# Minibinder mutations against a CYTH domain-containing protein

The target is a CYTH domain-containing protein from a Planctomycetota bacterium.

Target sequence: MAMRELEAKLTVPDEGAFRALASLTRIGSVRVSWRGCRLQQDTYADTRSLRLLRAGYACRLRHVGHRAFATLKGLGGAAGCLHEREEFEEEVDNPSVGALLRMGEPPGSMVRWLAGDEQVVPLFTLVTLRRLATGSHGPHHCFDVMLDRARFFGPGGEMTLLEVELESVDGDRALLEAAASELRREYGLEASGLSKFERGLRWAGLAPGPLPRTGRGKATD

Starting binder: MSAREKLEEIKSKLEKIRERINKLKANKDKMSPKEREDKEYQILWDLQQTEEELKEVKTDDEEIKKEKEKTKNELKKLLKEIDELIEAFLKQ

Predicted structure:
Amino acid sequence: MAMRELEAKLTVPDEGAFRALASLTRIGSVRVSWRGCRLQQDTYADTRSLRLLRAGYACRLRHVGHRAFATLKGLGGAAGCLHEREEFEEEVDNPSVGALLRMGEPPGSMVRWLAGDEQVVPLFTLVTLRRLATGSHGPHHCFDVMLDRARFFGPGGEMTLLEVELESVDGDRALLEAAASELRREYGLEASGLSKFERGLRWAGLAPGPLPRTGRGKATD
Amino acid sequence: MSAREKLEEIKSKLEKIRERINKLKANKDKMSPKEREDKEYQILWDLQQTEEELKEVKTDDEEIKKEKEKTKNELKKLLKEIDELIEAFLKQ
């Protein structure tokens, strides 16, 4: 099932900034209420020539608790630090390429179409500790806050990426933009131009050179 | 496996996780940062899996429903405890 997400994604430069963000109680007028944390494991998959990436998508197999999900996420739709992206996600029996490709609907059907006759293979895995918060004006839920510590694992060892994401709940683009701008000013954060997939590819030495910063629908090659 | 049997297995897992949390609290200052992080992550992962198992316990028996709710509350308490340990570690 396709969904459109409106989010801001910011790279956290160091552990000090990360700890300060973990202590937030508000962003401007929006109260931040921390709800706990969860672990999730993601395996990113593509063809060896990166046909899904070249079409503007990241393919992810996620494992959380006993549940598994296959996701195909559009990489375009950026305006400043905000991203508005397509997402096709379905629960699967297990977080494998096989389970994904057996699906008759998106994301499986789209992945088969985009991959053509190339084999889809897992490329790298990351484990993310995600701290979750709600951002609210009184009883009104404005956006979610995700503070991520993602650890990438591959042949070259491991890497840690620190990020904060703001995901709109009510669709208020102006509020989300203001919140992201305040975090950038207050904590020295940078807008994230690359997805976790693109960063993982670069880290793993699998990227084909400069990667597109937007998806096919909004691509500037 | 019956609802009673599934619930007792879950309660046993939570008791073992409680012991792991207590051991972690007692030994955290003697661990490397990576060792502590790995143990915290393993505990959190196991709690997440156990939470999903508990959701799958289905019953019409009112006594078992009450025990399931008590078990859910203990699980939430353990999740809060591990979250606090992780948060304390992040703030060091």

All structures and effects on binding described here are computed, not measured.

## p.Trp45Tyr

Following p.Trp45Tyr, how does the binder compare with the incumbent, here the starting design, in binding the target?

Prediction: It binds worse. Trp45, in the binder's second helix, rests against target strand residues Leu39, Gln40, Gln41 and His63. The mutant cannot be placed reliably on the target, which suggests that tyrosine's smaller ring covers this patch poorly.

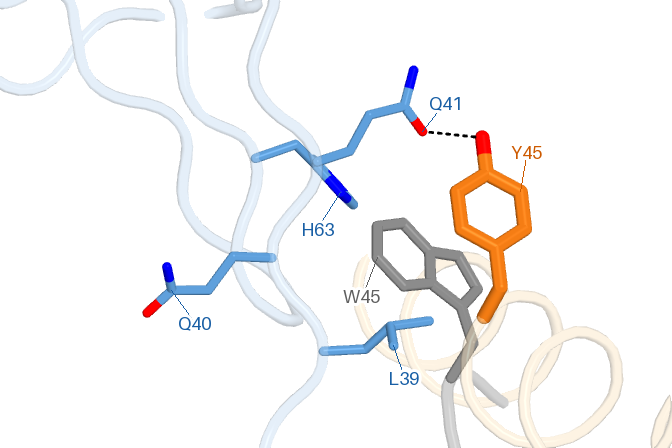
p.Trp45Tyr beside target Leu39, Gln40, Gln41 and His63, with the old side chain gray, the new one orange and the target's residues blue. Dashes in these pictures mark polar contacts in a single prediction; the text counts only contacts that most of the models share.

## p.Tyr41Met

Is p.Tyr41Met positive, negative or null for affinity?

Prediction: Negative, most likely. One turn earlier in the same helix, binder Tyr41 lies on the target's hydrophobic Leu39, Val127 and Leu129. With methionine, no dependable binding arrangement emerges. A flexible chain may be a poor substitute for a broad, flat ring, even though it is hydrophobic.

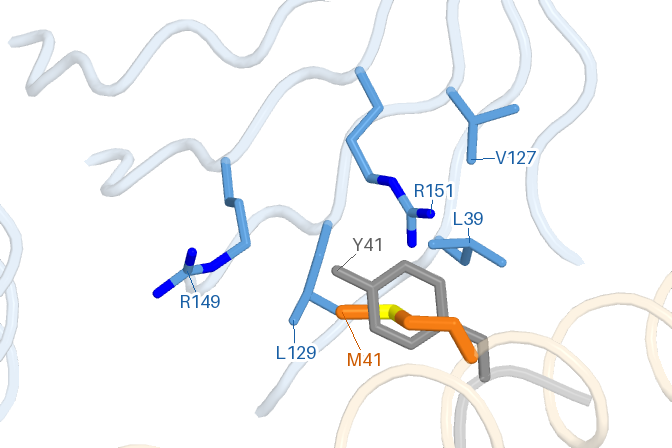
p.Tyr41Met with target Leu39, Val127, Leu129, Arg149 and Arg151.

## p.Glu52Gly

Does the p.Glu52Gly mutant show enhanced affinity over the incumbent?

Prediction: Yes, greatly enhanced. Glu52, in the binder's second helix, presses against target loop residue His66 and neighboring Arg67, whereas glycine only grazes His66. Binder Gln49 and Glu53 also lose their hydrogen bonds to His66. Improvement despite these losses suggests that the side chain was crowding the loop. This mutant becomes the incumbent.

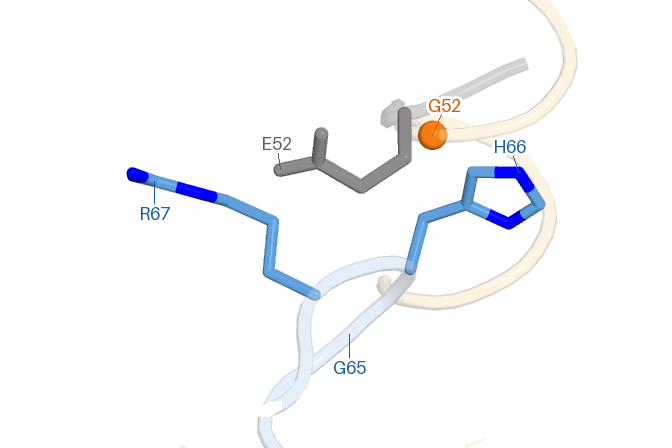
p.Glu52Gly with target Gly65, His66 and Arg67.

## p.Glu87Asp

With p.Glu87Asp, does the binder become less sticky toward the target?

Prediction: No, it becomes stickier. Glu87, in the binder's third helix, forms a salt bridge with target Arg131, which the shorter aspartate scarcely reaches. Meanwhile, the backbone of binder Leu90 gains a hydrogen bond to target Arg19, so the shorter side chain may let the helix settle more favorably. The mutation is carried forward alongside Gly52.

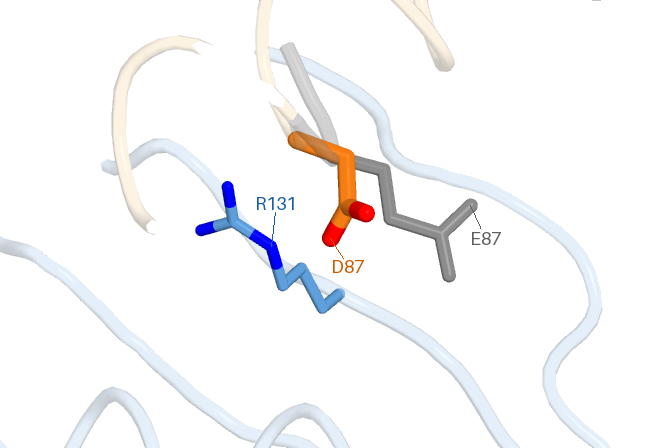
p.Glu87Asp with target Arg131.

## p.Lys91Asp

Does p.Lys91Asp reduce how well the binder holds onto the target?

Prediction: Yes, the hold is reduced. Lys91, near the end of the binder's third helix, brushes target Arg19 and Ser23, while aspartate brushes only Arg19. The negative charge forms no salt bridge with that arginine, and such faint contacts do not explain the loss.

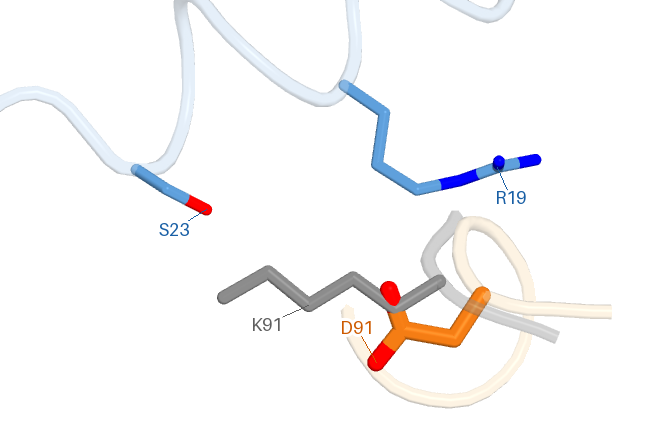
p.Lys91Asp with target Arg19 and Ser23.

## p.Gln49Asp

Following p.Gln49Asp, how does binding compare with the incumbent's?

Prediction: It is comparable. Gln49, in the binder's second helix, touches target Gly65 and hydrogen-bonds to its backbone. The mutant docks differently, with Asp49 against target Arg19, so the tie does not show that the two side chains do the same job. The incumbent keeps Gln49.

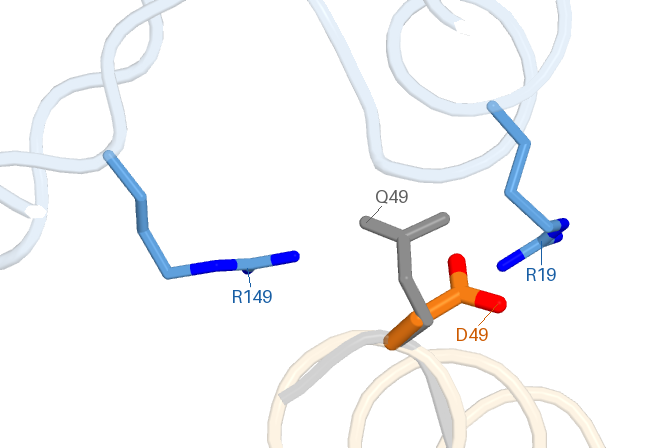
p.Gln49Asp with target Arg19 and Arg149, the old binder superimposed on the new pose.

## p.Gln92Tyr

Does p.Gln92Tyr rate as positive, negative or null for affinity?

Prediction: Negative, most likely. The binder's last residue only skims target Arg19, whether it is glutamine or tyrosine. However, binder Leu90 loses both its packing and its backbone hydrogen bond with Arg19. The bulky ring may unsettle the end of the helix while adding nothing itself.

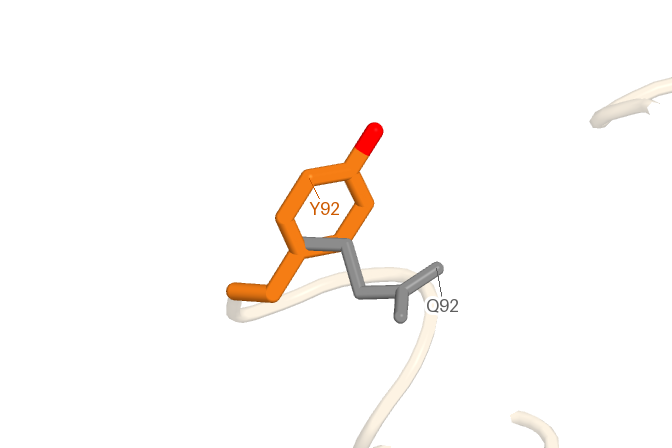
p.Gln92Tyr, with no target residue near enough to draw.

## p.Asp83Val

Does the p.Asp83Val mutant have higher affinity than the incumbent?

Prediction: No, its affinity is diminished. Asp83, in the binder's third helix, sits against target Gly36, while valine meets Cys37 instead. Binder Gln49 gains a hydrogen bond to target His63, but binder Leu44 loses contact with target Cys37 and Arg38, and the Leu90 backbone bond disappears. The branched, nonpolar side chain may displace neighboring contacts.

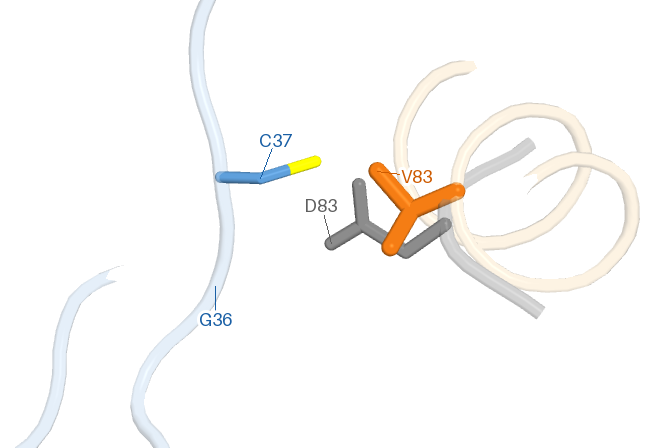
p.Asp83Val with target Gly36 and Cys37.

## p.Gly52Gln

Does p.Gly52Gln make the binder less sticky toward the target?

Prediction: Yes, less sticky. Glutamine restores the packing against target His66 and Arg67 that glycine lacks, but binder Gln49 loses its hydrogen bond to the target's Gly65 backbone. Neutral glutamine and charged glutamate both trail glycine, pointing to size rather than charge as the difficulty.

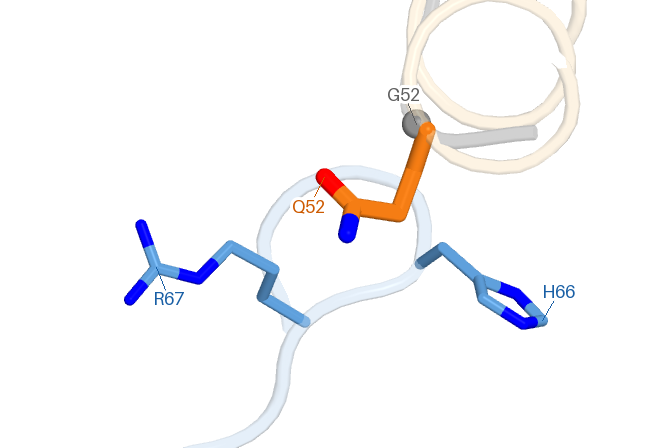
p.Gly52Gln with target His66 and Arg67.

## p.Leu44Ala

Does p.Leu44Ala loosen the binder's hold on the target?

Prediction: Yes, the hold is greatly reduced. Leu44, in the binder's second helix, nestles along the target strand at Cys37, Arg38 and Leu39. The alanine mutant has no trustworthy placement on the target. A lone methyl group probably leaves a gap where leucine provides a hydrophobic anchor.

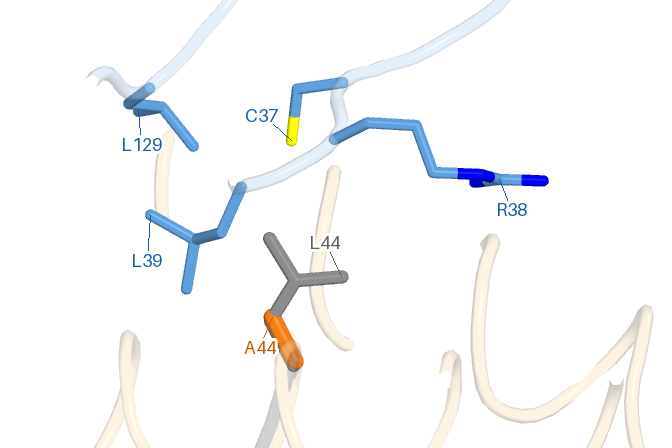
p.Leu44Ala with target Cys37, Arg38, Leu39 and Leu129, the mutant superimposed on the earlier design's pose.

## p.Gly52Phe

After p.Gly52Phe, how well does the binder bind relative to the incumbent?

Prediction: It binds far worse. Phenylalanine leans on target His66 and Arg67, where glycine makes almost no contact. Binder Asp83 picks up contact with target Cys37, but binder Gln49 loses both its packing and its hydrogen bond with target Gly65. The ring plausibly props the helix away from the loop.

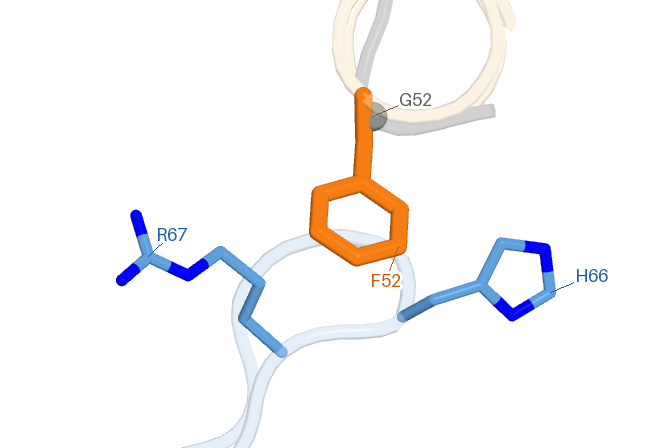
p.Gly52Phe with target His66 and Arg67.

## p.Tyr41Gly

Is the effect of p.Tyr41Gly on affinity positive, negative or null?

Prediction: Negative, most likely. The incumbent's Tyr41 covers target Leu39 and Leu129, whereas glycine hardly reaches Leu39. Binder Glu37 switches its salt bridge from target Arg151 to Arg149, and binder Lys91 meets target Ala22 and Ser23, while Gln49 and Leu90 in the binder lose contacts. These shifts apparently cannot make up for the missing ring.

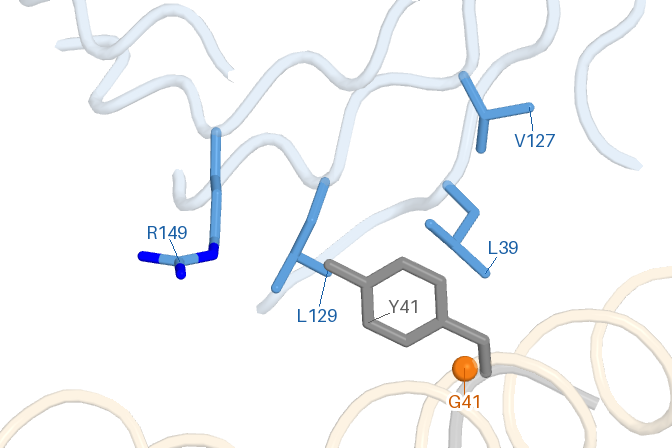
p.Tyr41Gly with target Leu39, Val127, Leu129 and Arg149.

## p.Leu90Ser

Does the p.Leu90Ser mutant show enhanced affinity over the incumbent?

Prediction: No, greatly diminished. Leu90, in the binder's third helix, fits against target helix residues Phe18 and Arg19, with a backbone hydrogen bond to the latter. Small, polar serine makes only glancing contact with target Arg19 and Arg131. A new salt bridge from binder Asp83 to Arg131 seems a poor exchange for the hydrophobic packing.

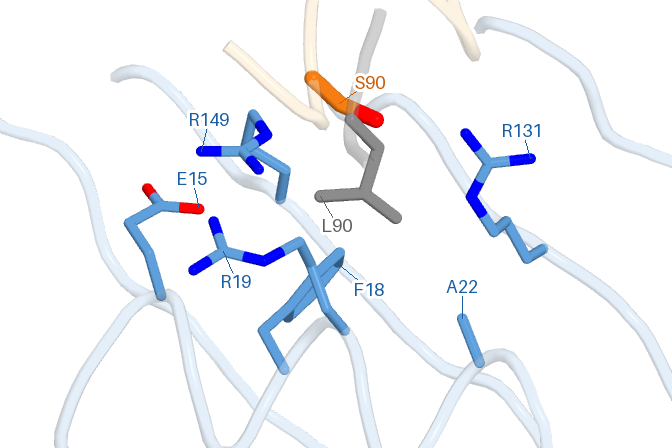
p.Leu90Ser with target Glu15, Phe18, Arg19, Ala22, Arg131 and Arg149.

## p.Glu37Tyr

With p.Glu37Tyr, is the binder less sticky toward the target?

Prediction: Yes, less sticky. Glu37, in the binder's second helix, forms a salt bridge with target Arg151, while tyrosine lies against Arg149 instead. Binder Leu90 gains contact with target Arg131 but loses its backbone bond to Arg19, and binder Leu44 leaves target Cys37. Losing the polar link to Arg151, or accommodating the ring, may be responsible.

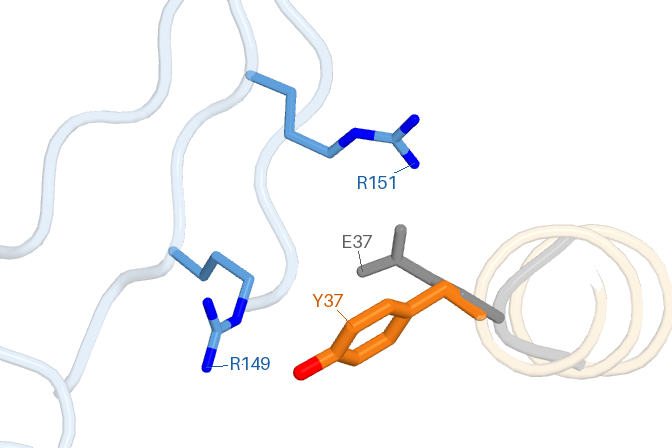
p.Glu37Tyr with target Arg149 and Arg151.

## p.Glu37Gln

Does p.Glu37Gln reduce the binder's hold on the target?

Prediction: No, the hold is about the same. Glutamine replaces the salt bridge to target Arg151 with a hydrogen bond. As with tyrosine, binder Leu44 leaves target Cys37 and binder Leu90 meets target Arg131, so those shifts are unlikely to explain tyrosine's loss. A polar partner for Arg151 seems sufficient, even uncharged. The incumbent keeps Glu37.

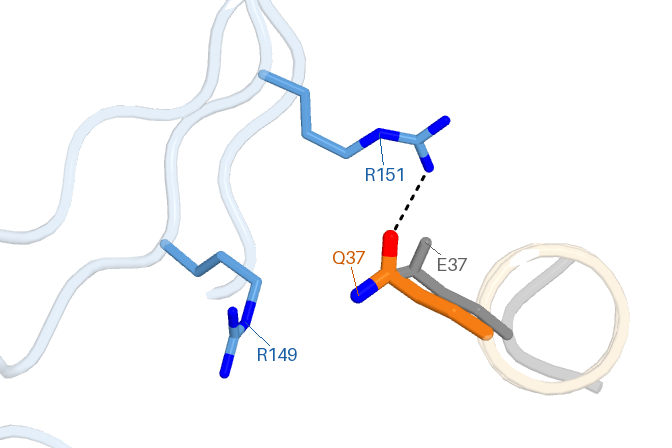
p.Glu37Gln with target Arg149 and Arg151.

## p.Tyr41Trp

Following p.Tyr41Trp, how does the binder compare with the incumbent?

Prediction: It binds better. Tryptophan keeps tyrosine's contacts with target Leu39 and Leu129 and extends to Val127, Arg149 and Arg151. Its larger ring system probably suits both the hydrophobic patch and the flanking arginines, outweighing lost packing between binder Leu44 and target Cys37 and between binder Gln49 and target Gly65. This mutant becomes the incumbent.

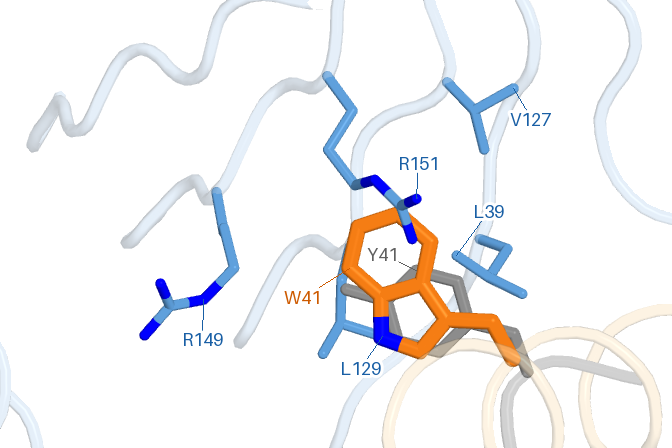
p.Tyr41Trp with target Leu39, Val127, Leu129, Arg149 and Arg151.

## p.Glu53Leu

Is p.Glu53Leu positive, negative or null for affinity?

Prediction: Null, most likely. At this position in the binder's second helix, neither glutamate nor leucine keeps a lasting contact with the target, so the change in chemistry probably matters little. Binder Gln49 regains packing against target Gly65 without evident benefit. The incumbent keeps Glu53.

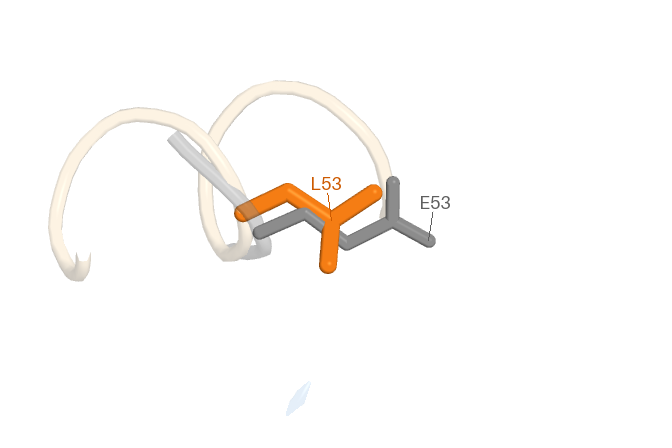
p.Glu53Leu, with no target residue within drawing range.

## What does this target want from a binder?

The best design combines p.Glu52Gly, p.Glu87Asp and p.Tyr41Trp. It is predicted to bind far better than the starting design, with a confidently modelled interface.

Final binder: MSAREKLEEIKSKLEKIRERINKLKANKDKMSPKEREDKEWQILWDLQQTEGELKEVKTDDEEIKKEKEKTKNELKKLLKEIDELIDAFLKQ

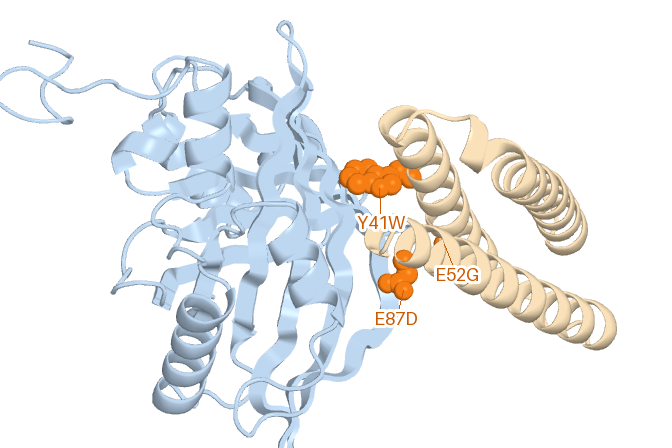
The final complex, with the target pale blue, the binder pale orange and side chains that differ from the start as orange spheres.

The predictions favor large hydrophobic side chains at four binder positions. Trp41, Leu44 and Trp45 surround target Leu39 and cover the neighboring strands, while Leu90 meets target Phe18, Arg19 and Arg131. Every smaller replacement tried at these positions lowers predicted binding.

Around these anchors, the modelled interface is polar. Binder Glu37 and Asp38 pair with target Arg151, although glutamine serves about as well at position 37. Binder Gln48, Gln49 and Asp83 hydrogen-bond to the target backbone at Leu39, Gly65 and Cys37, respectively.

Elsewhere, the predictions favor less bulk: glycine at binder position 52, facing the target's His66 loop, and aspartate over glutamate at 87, even at the cost of a salt bridge. They argue against valine at 83, aspartate at 91, tyrosine at 37 or 92, and filling the space beside that loop simply to add contacts.